# Mutations at a nanobody interface with an archaeal primase domain protein

The nanobody covers a surface formed by two helices and the adjoining strands and loops, where exposed aromatic side chains lie among charged ones. This surface belongs to a TOTE conflict system primase domain-containing protein from a Candidatus Bathyarchaeota archaeon. All structures and binding effects described here are computational predictions, with no experimental measurements behind them.

Target sequence: MHSQSLAEKLFELFVARDDVYGVETSEGWKTEKGRLTPKEVQDHLNGKYTLGVYPFNRKGYIKWLCIDLDYKSGEYLTIYISRKFGKNSIIEEETGGKGTHIWAFLQPTPLWQIAPKITEMENEFGVRIFPKQREWKTDIIGNFIRLPLGKHHKTGNWSKIVKGDI

Starting nanobody: QVQLQESGGGLVQAGGSLRLSCAASGRTFSILVMGWFRQAPGTEREFVAAIFLRGGEIYYADSVKGRFTISIDKAKNTVYLQMNSLKPEDTAVYYCAAFVAAGKYRQELYWGQGTQVTVSS

The two are predicted to dock like this:
């Protein structure tokens, strides 16, 4: 058994596709079409720039959901999601901005299979859940989401995991 | 927006029972979840029980499952925590909390002031 670095662990957990990603610098976000590897994740961890990652692989399978909360704590929602997806598949993140992300990691799941459940949760709690798409098409990339544990370049604060393990 | 008032705390012997109440006032139609957290000195606040009002689901922390029961009187906007078979490790300040819709994609969490529960052996 070899020991994984934090960059390798983040890559394995969060990166569904490695041919496109977001990059944030002091000048804002842009989309980069290129190879994403643990090296770029290490740069993210060091604060060189901040990565955005997509929830879909190239075949439309979802690796995670991200529940976006406009306040500092998941509290009841983290508990709810933990019970629905298993407590060991949940991370709660303080983003470094105003809010909180609750990440639910899935066995790779096609969008059509999970989309009704996502819609149900959005209606139940009035929250935004990524991916935003409810129908997959082969030419859709989707929206990237800020990778945890990086620098929020607008605030200067760092993202941190407050519940769950990487 | 939403105000929460806890009551029912106190001193009780191990094995005894207490019933906590939390009355909500203000914009109560916006409440999505009500429940209880607790905090003992020198520890982090921990989840105890919740009731999800739209779906009706009820969740308990493993440490209290089978001993505590959460319920709601919707007409009074009051949530209750019936605590049976109390143990010294249940000693804590118990906080009522309400998760509230504050707008599209905006939520707020409101806390009561807390009520002390002390379980003597």
């Amino acid at each position: 058994m070899h020991s994984q670095s934090l960059a390798e662990k983040l890559f394995e957990l969060f990166v569904a596709r490695d041919d496109v990603y977001g990059v944030e610098t002091s000048e804002g976000w842009k989309t980069e079409k290129g190879r994403l590897t643990p090296k770029e994740v290490q740069d993210h961890l060091n604060g060189k720039y901040t990565l955005g990652v997509y929830p879909f692989n190239r075949k439309g399978y979802i690796k995670w959901l991200c529940i976006d909360l406009d306040y500092k704590s998941g509290e009841y929602l983290t508990i709810y999601i933990s019970r629905k997806f298993g407590k060991n598949s949940i991370i709660e993140e303080e983003t470094g901005g105003k809010g909180t992300h609750i990440w639910a990691f899935l066995q790779p799941t096609p969008l059509w299979q999970i989309a009704p459940k996502i819609t149900e949760m959005e209606n139940e709690f009035g929250v935004r859940i990524f991916p935003k798409q409810r129908e997959w098409k082969t030419d859709i990339i989707g929206n990237f989401i800020r990778l945890p544990l990086g620098k929020h370049h607008k605030t200067g604060n760092w993202s941190k995991i407050v519940k769950g393990d990487i | 927006q939403v105000q929460l008032q806890e009551s029912g705390g106190g001193l009780v012997q191990a094995g005894g029972s207490l019933r906590l109440s939390c009355a909500a006032s203000g914009r109560t139609f916006s409440i999505l979840v009500m429940g209880w957290f607790r905090q003992a000195p020198g520890t982090e606040r921990e989840f105890v029980a919740a009731i999800f009002l739209r779906g009706g689901e009820i969740y308990y922390a493993d440490s209290v499952k089978g001993r505590f029961t959460i319920s709601i009187d919707k007409a009074k906007n009051t949530v209750y925590l019936q605590m049976n078979s109390l143990k010294p490790e249940d000693t804590a300040v118990y906080y009522c909390a309400a998760f509230v819709a504050a707008g599209k994609y905006r939520q707020e969490l409101y806390w009561g002031q807390g009520t002390q529960v002390t379980v003597s052996s």

Numbering is sequential along each chain and follows no antibody scheme. In the starting model, binder Val33, Phe37, Phe47, Ala50, Ala97 and Phe99 are among the residues surrounding target Tyr76. Of the three binding loops, CDR1 touches target Tyr76 and Phe125, CDR2 reaches target Tyr80 and Lys84, and CDR3 extends to target Gly126 through Arg128. Each design is made from and compared with the current lead, initially the starting nanobody.

## Design 1: alanine 97 to leucine, alanine 98 to methionine, tyrosine 105 to phenylalanine

These CDR3 mutations rank far worse than the start. Binder Ala97 originally sits against target Tyr76, Ala98 grazes it, and Tyr105 rests on target Val127 and Arg128. The variant has no reliable placement, so crowding around Tyr76 is only a possible explanation.

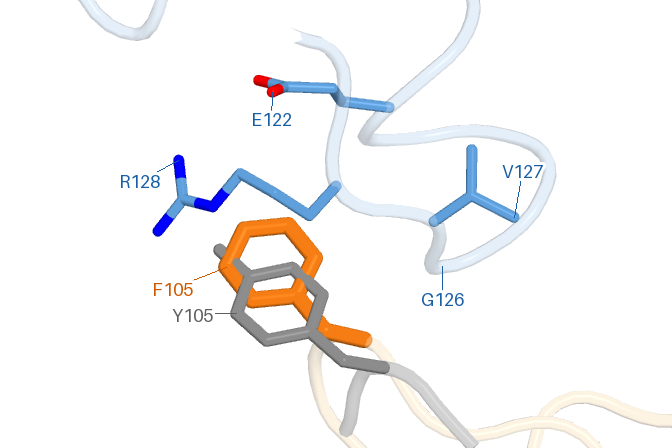
Binder tyrosine 105 to phenylalanine near target Val127 and Arg128, with the old side chain gray, the new one orange and target residues blue. Only one of the repeated predictions is pictured each time, with dashes for its possible hydrogen bonds; some don't hold up in repeat predictions, and the text doesn't count them.

## Design 2: glycine 35 to glutamine, tyrosine 59 to proline

Computed binding goes down with this pair. In CDR1, Gln35 touches target Tyr76 but lacks the backbone hydrogen bond that glycine makes to it. In CDR2, Pro59 contacts target Tyr76 and Ile79, giving up the tyrosine's contacts with target Tyr80 and Arg83. The small proline ring probably covers this helix less well.

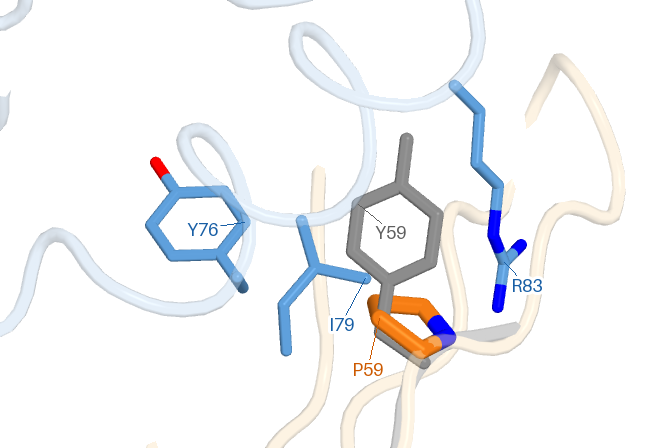
Binder tyrosine 59 to proline near target Tyr76, Ile79 and Arg83, with the old binder superposed on the new pose.

## Design 3: arginine 106 to serine, leucine 109 to methionine

The modelled interaction gets stronger, and both CDR3 mutations are carried forward in the current lead. Binder Arg106 only brushes target Asp70 and Gly126, whereas Ser106 forms a hydrogen bond to Asp70. A short hydroxyl group may be better placed for this carboxylate than a long, mobile cation. Met109 keeps the leucine's contacts with target Glu75 and Tyr76, while binder Phe99 trades target Leu77 for Phe125. Neither mutation can be credited alone.

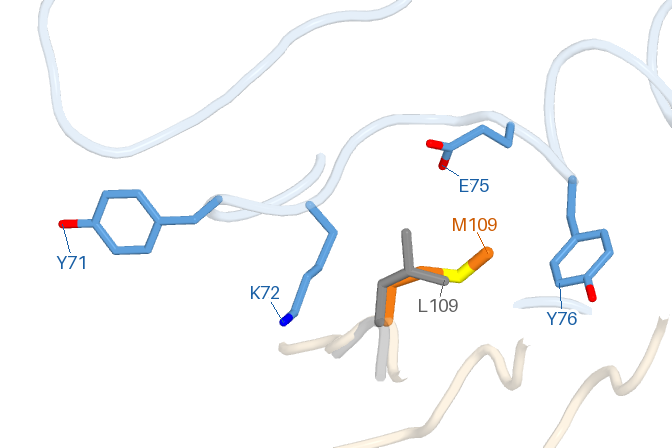
Binder leucine 109 to methionine beside target Tyr71, Lys72, Glu75 and Tyr76.

## Design 4: tyrosine 59 to tryptophan, tyrosine 105 to aspartate, glutamine 107 to phenylalanine

This combination is expected to reduce affinity sharply. Trp59 keeps the tyrosine's contacts and adds target Lys84. In CDR3, Asp105 exchanges packing against target Val127 and Arg128 for a salt bridge to Arg128. Phe107 lies along target Phe125 through Val127 but cannot reproduce the glutamine's hydrogen bond to the Gly126 backbone. Binder Ser106 also loses its bond to target Asp70, and the new contacts apparently fail to compensate.

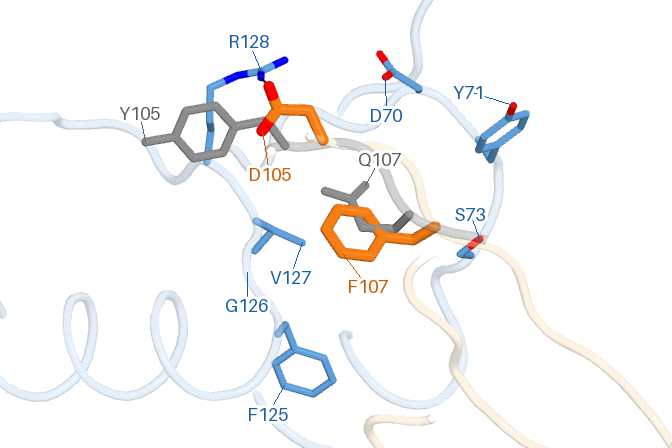
Binder glutamine 107 to phenylalanine and tyrosine 105 to aspartate near target Asp70 and Phe125 through Arg128.

## Design 5: phenylalanine 52 to tryptophan, tyrosine 59 to glutamine, glutamine 107 to glutamate

Computed binding goes down steeply. In the current lead, CDR2 residue Phe52 fits against target Tyr80, Glu124 and Phe125. The mutations enlarge that ring, remove the ring at binder position 59 and put a negative charge where an amide bonds to target Gly126. The predicted pose is too uncertain to show which matters.

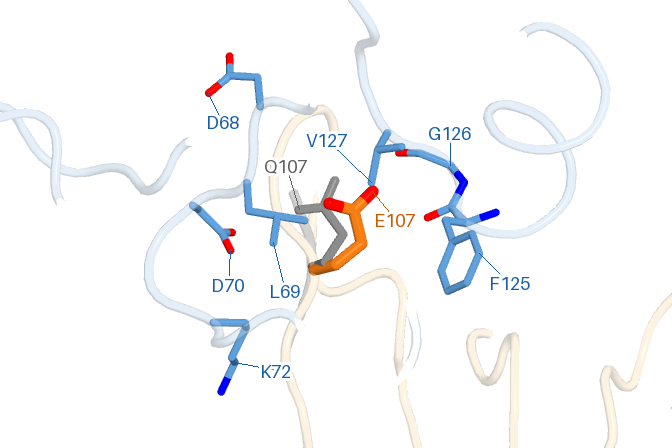
Binder glutamine 107 to glutamate near target Asp70, Gly126 and Val127, with the variant superposed on the earlier design's pose.

## Design 6: phenylalanine 52 to tyrosine, phenylalanine 99 to leucine

The design ranks about level with the current lead and is not adopted. Tyr52 keeps target Tyr80 and Phe125, leaves Glu124 and adds a hydrogen bond to the Tyr76 backbone. In CDR3, Leu99 stays on target Tyr76 and swaps Phe125 for Leu77. Preserving an aromatic ring and a sizeable hydrophobic side chain may let gains and losses cancel.

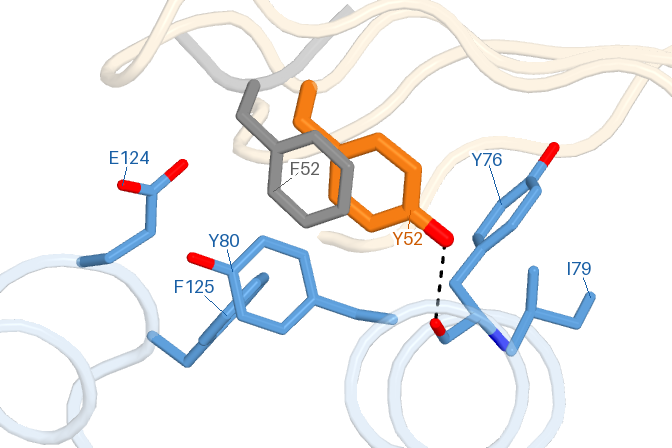
Binder phenylalanine 52 to tyrosine among target Tyr76, Tyr80, Glu124 and Phe125.

## Design 7: tyrosine 59 to phenylalanine, glutamine 107 to tryptophan, methionine 109 to valine

Here the modelled interaction gets much weaker. Phe59 retains the tyrosine's contacts and Trp107 still bonds to target Gly126, but the shorter Val109 touches target Tyr71 instead of Glu75 and Tyr76. The binder shifts, and its Gly35 loses the hydrogen bond to target Tyr76. Plausible local contacts seem to come at the expense of the overall fit.

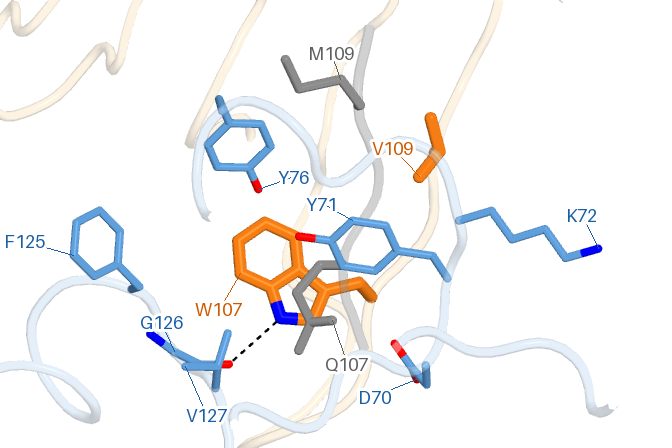
Binder glutamine 107 to tryptophan and methionine 109 to valine near target Asp70, Tyr71, Tyr76 and Gly126.

## Design 8: arginine 54 to lysine, tyrosine 59 to arginine, phenylalanine 99 to isoleucine

Together these mutations rank far worse. In the current lead, CDR2 residue Arg54 bonds to the backbone of target Asn123, while binder Tyr59 and Phe99 supply aromatic packing. No dependable pose emerges for the variant. Losing both rings could be costly, as could placing Arg59 near target Arg83 and Lys84, which are also positive.

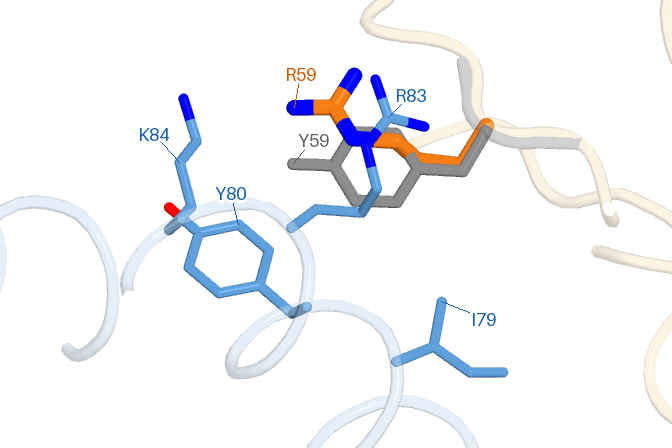
Binder tyrosine 59 to arginine near target Ile79, Tyr80, Arg83 and Lys84, with the variant overlaid on the earlier design's pose.

## Design 9: glycine 35 to leucine, phenylalanine 52 to valine, serine 106 to asparagine

A large drop in computed binding follows. Leu35 replaces the glycine's backbone hydrogen bond to target Tyr76 with packing, Val52 no longer reaches target Tyr80, and Asn106 loses the bond to target Asp70, merely skimming Tyr71. Both glutamine and leucine at position 35 coincide with binder Phe37 leaving target Tyr76, suggesting little spare room there.

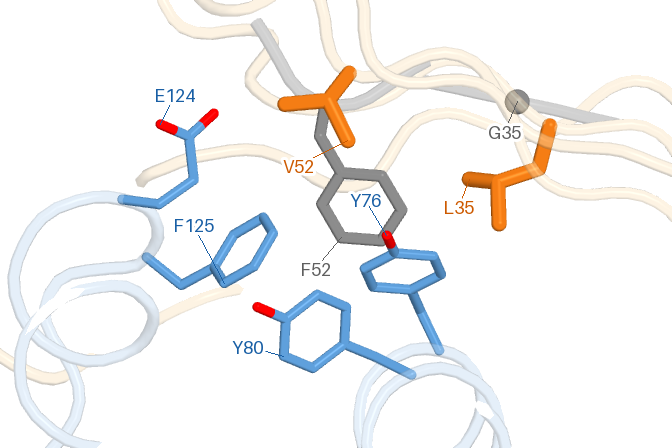
Binder phenylalanine 52 to valine and glycine 35 to leucine beside target Tyr76, Tyr80, Glu124 and Phe125.

## Design 10: alanine 50 to glutamate, tyrosine 59 to glutamine

These CDR2 mutations are expected to reduce affinity greatly. Where Ala50 simply rests against target Tyr76, Glu50 adds a hydrogen bond to it and a salt bridge to target Arg83. However, Gln59 gives up the tyrosine's packing and scarcely reaches target Lys84. The pose moves, and binder Gly35 and Phe37 lose their hold on target Tyr76. The polar gains probably cannot offset this disruption.

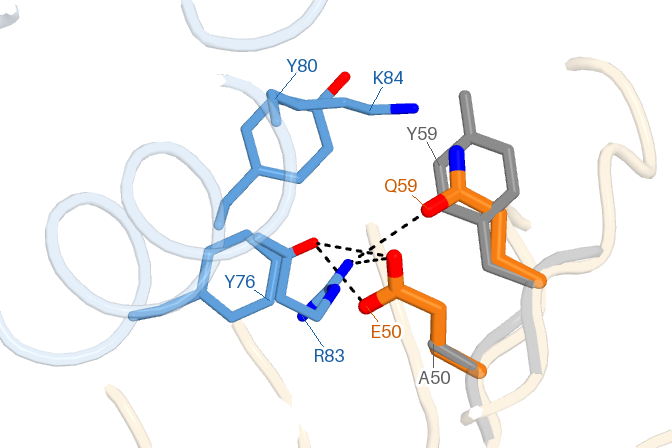
Binder tyrosine 59 to glutamine and alanine 50 to glutamate near target Tyr76, Tyr80 and Arg83, with the old binder superposed on the new pose.

## Design 11: glycine 55 to aspartate, alanine 97 to arginine

The modelled interaction gets weaker. Arg97 preserves the alanine's contacts with target Tyr76 and forms a salt bridge to target Glu75, but binder Arg45 loses its own bridge to that residue. In CDR2, Asp55 loses the glycine's backbone hydrogen bond to target Glu124 and finds no stable partner, perhaps because the two carboxylates repel.

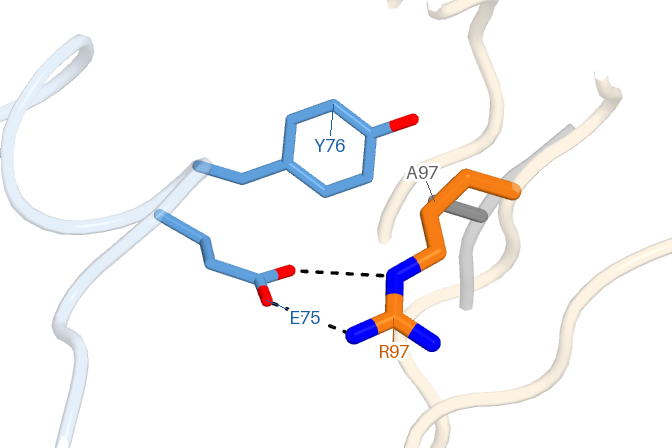
Binder alanine 97 to arginine beside target Glu75 and Tyr76.

## Design 12: glutamate 57 to tryptophan, alanine 97 to tyrosine

With these two aromatic substitutions, the design ranks far worse. Tryptophan cannot make the salt bridge that CDR2 residue Glu57 forms with target Lys84, although it removes a like charge near target Glu120. A rigid ring at binder position 97 may also crowd target Tyr76. Without a trustworthy pose, these explanations remain tentative.

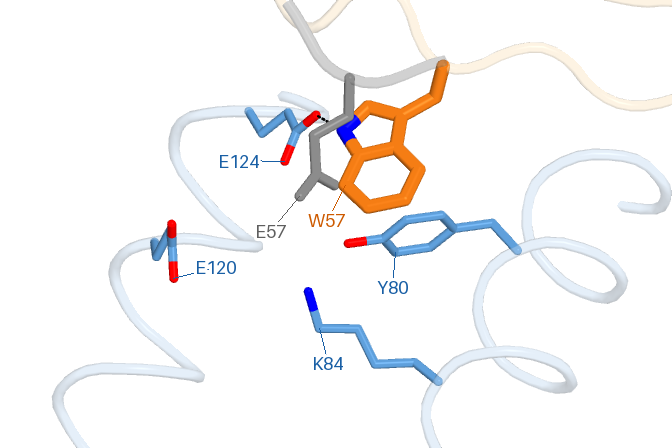
Binder glutamate 57 to tryptophan near target Tyr80, Lys84, Glu120 and Glu124.

## Design 13: phenylalanine 52 to tyrosine, arginine 54 to lysine, glutamine 107 to leucine

Computed binding falls far below that of the current lead, and the variant cannot be positioned with confidence. Leu107 lacks the amide that bonds to the backbone of target Gly126. This is a plausible cause, given that Tyr52 is tolerated in design 6 and Lys54 conserves charge, but its effect is not isolated.

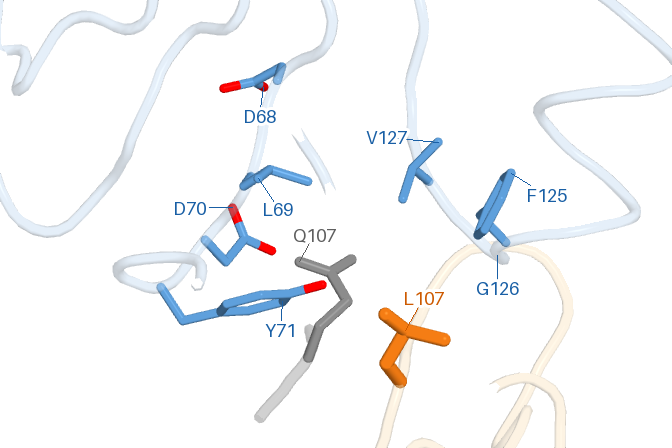
Binder glutamine 107 to leucine near target Asp70, Tyr71, Gly126 and Val127.

## Design 14: glutamate 57 to aspartate, phenylalanine 99 to valine

Shortening these side chains makes the modelled interaction much weaker. Asp57 loses the salt bridge to target Lys84 and lies near the like charge of target Glu124. Val99 keeps target Tyr76 but no longer spans to Phe125. Reach appears to matter even when charge and hydrophobic character are conserved.

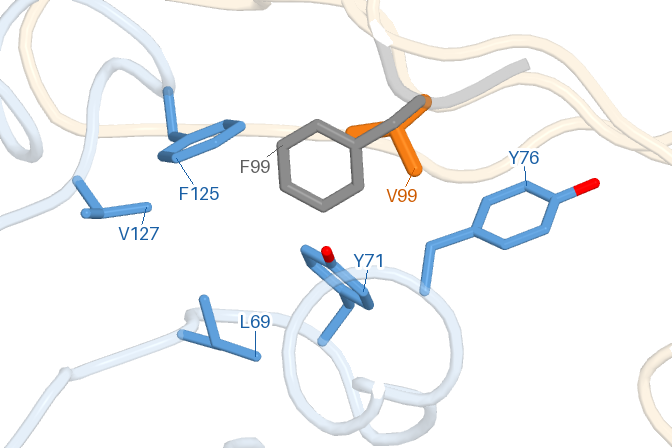
Binder phenylalanine 99 to valine among target Tyr71, Tyr76, Phe125 and Val127.

## Design 15: leucine 53 to isoleucine, arginine 54 to lysine, glycine 55 to serine

These CDR2 mutations are expected to enhance affinity, and all three are kept. Ser55 retains the glycine's backbone hydrogen bond to target Glu124 and adds one through its hydroxyl. Lys54 bonds to the backbone of target Asn123 as arginine does, and position 53 makes no lasting contact before or after. The serine's bond is a likely contributor, though it is not tested alone. The gain comes despite loss of the bridge between binder Arg45 and target Glu75.

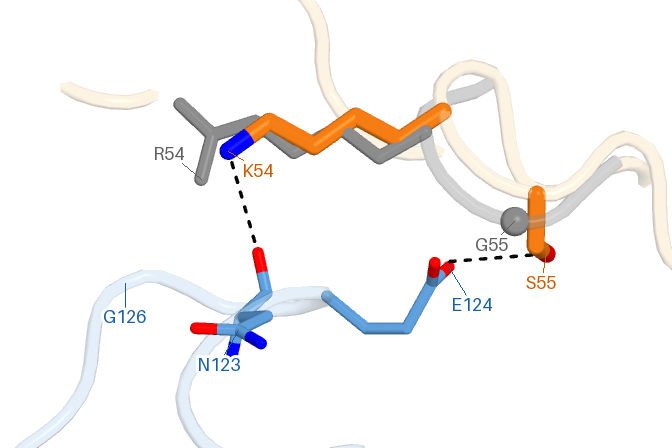
Binder arginine 54 to lysine and glycine 55 to serine beside target Asn123, Glu124 and Gly126.

## The final design and the preferences of the target

Design 15 ranks best overall and differs from the start by Ile53, Lys54, Ser55, Ser106 and Met109.

Final nanobody: QVQLQESGGGLVQAGGSLRLSCAASGRTFSILVMGWFRQAPGTEREFVAAIFIKSGEIYYADSVKGRFTISIDKAKNTVYLQMNSLKPEDTAVYYCAAFVAAGKYSQEMYWGQGTQVTVSS

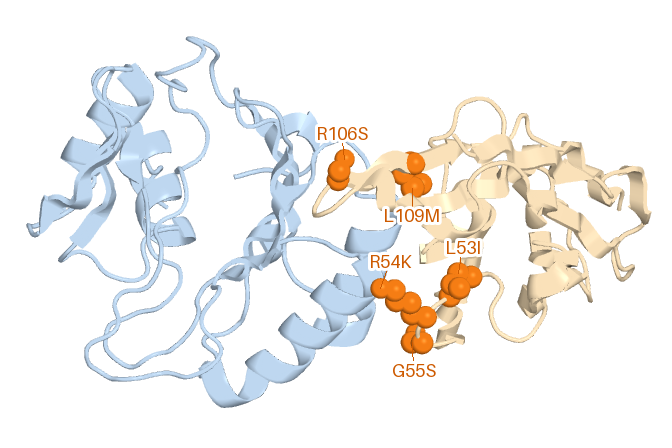
The whole final complex, with the target pale blue, the binder pale orange and side chains that differ from the start as orange spheres.

The predictions favor a close fit around target Tyr76, with small residues at binder positions 35, 50 and 97 and larger hydrophobic ones at 37, 47, 99 and 109. They also favor an aromatic ring at position 52 across target Tyr80 and Phe125, and tyrosine at 59 over target Ile79, Tyr80 and Arg83.

Around this core, the preferred polar contacts join binder Ser55 to target Glu124, binder Ser106 to target Asp70, binder Glu57 to target Lys84, and binder Gln107 to the backbone of target Gly126. Either lysine or arginine at position 54 can reach target Asn123.

Every design replacing binder Tyr59 or Gln107 ranks worse, although always with other mutations present. With the same caveat, the predictions argue against crowding target Tyr76, shrinking binder Phe52 or Phe99 to valine, and gaining salt bridges at the cost of existing contacts. They favor an intact aromatic core, with small, neutral hydrogen-bond donors facing the acidic residues at its rim.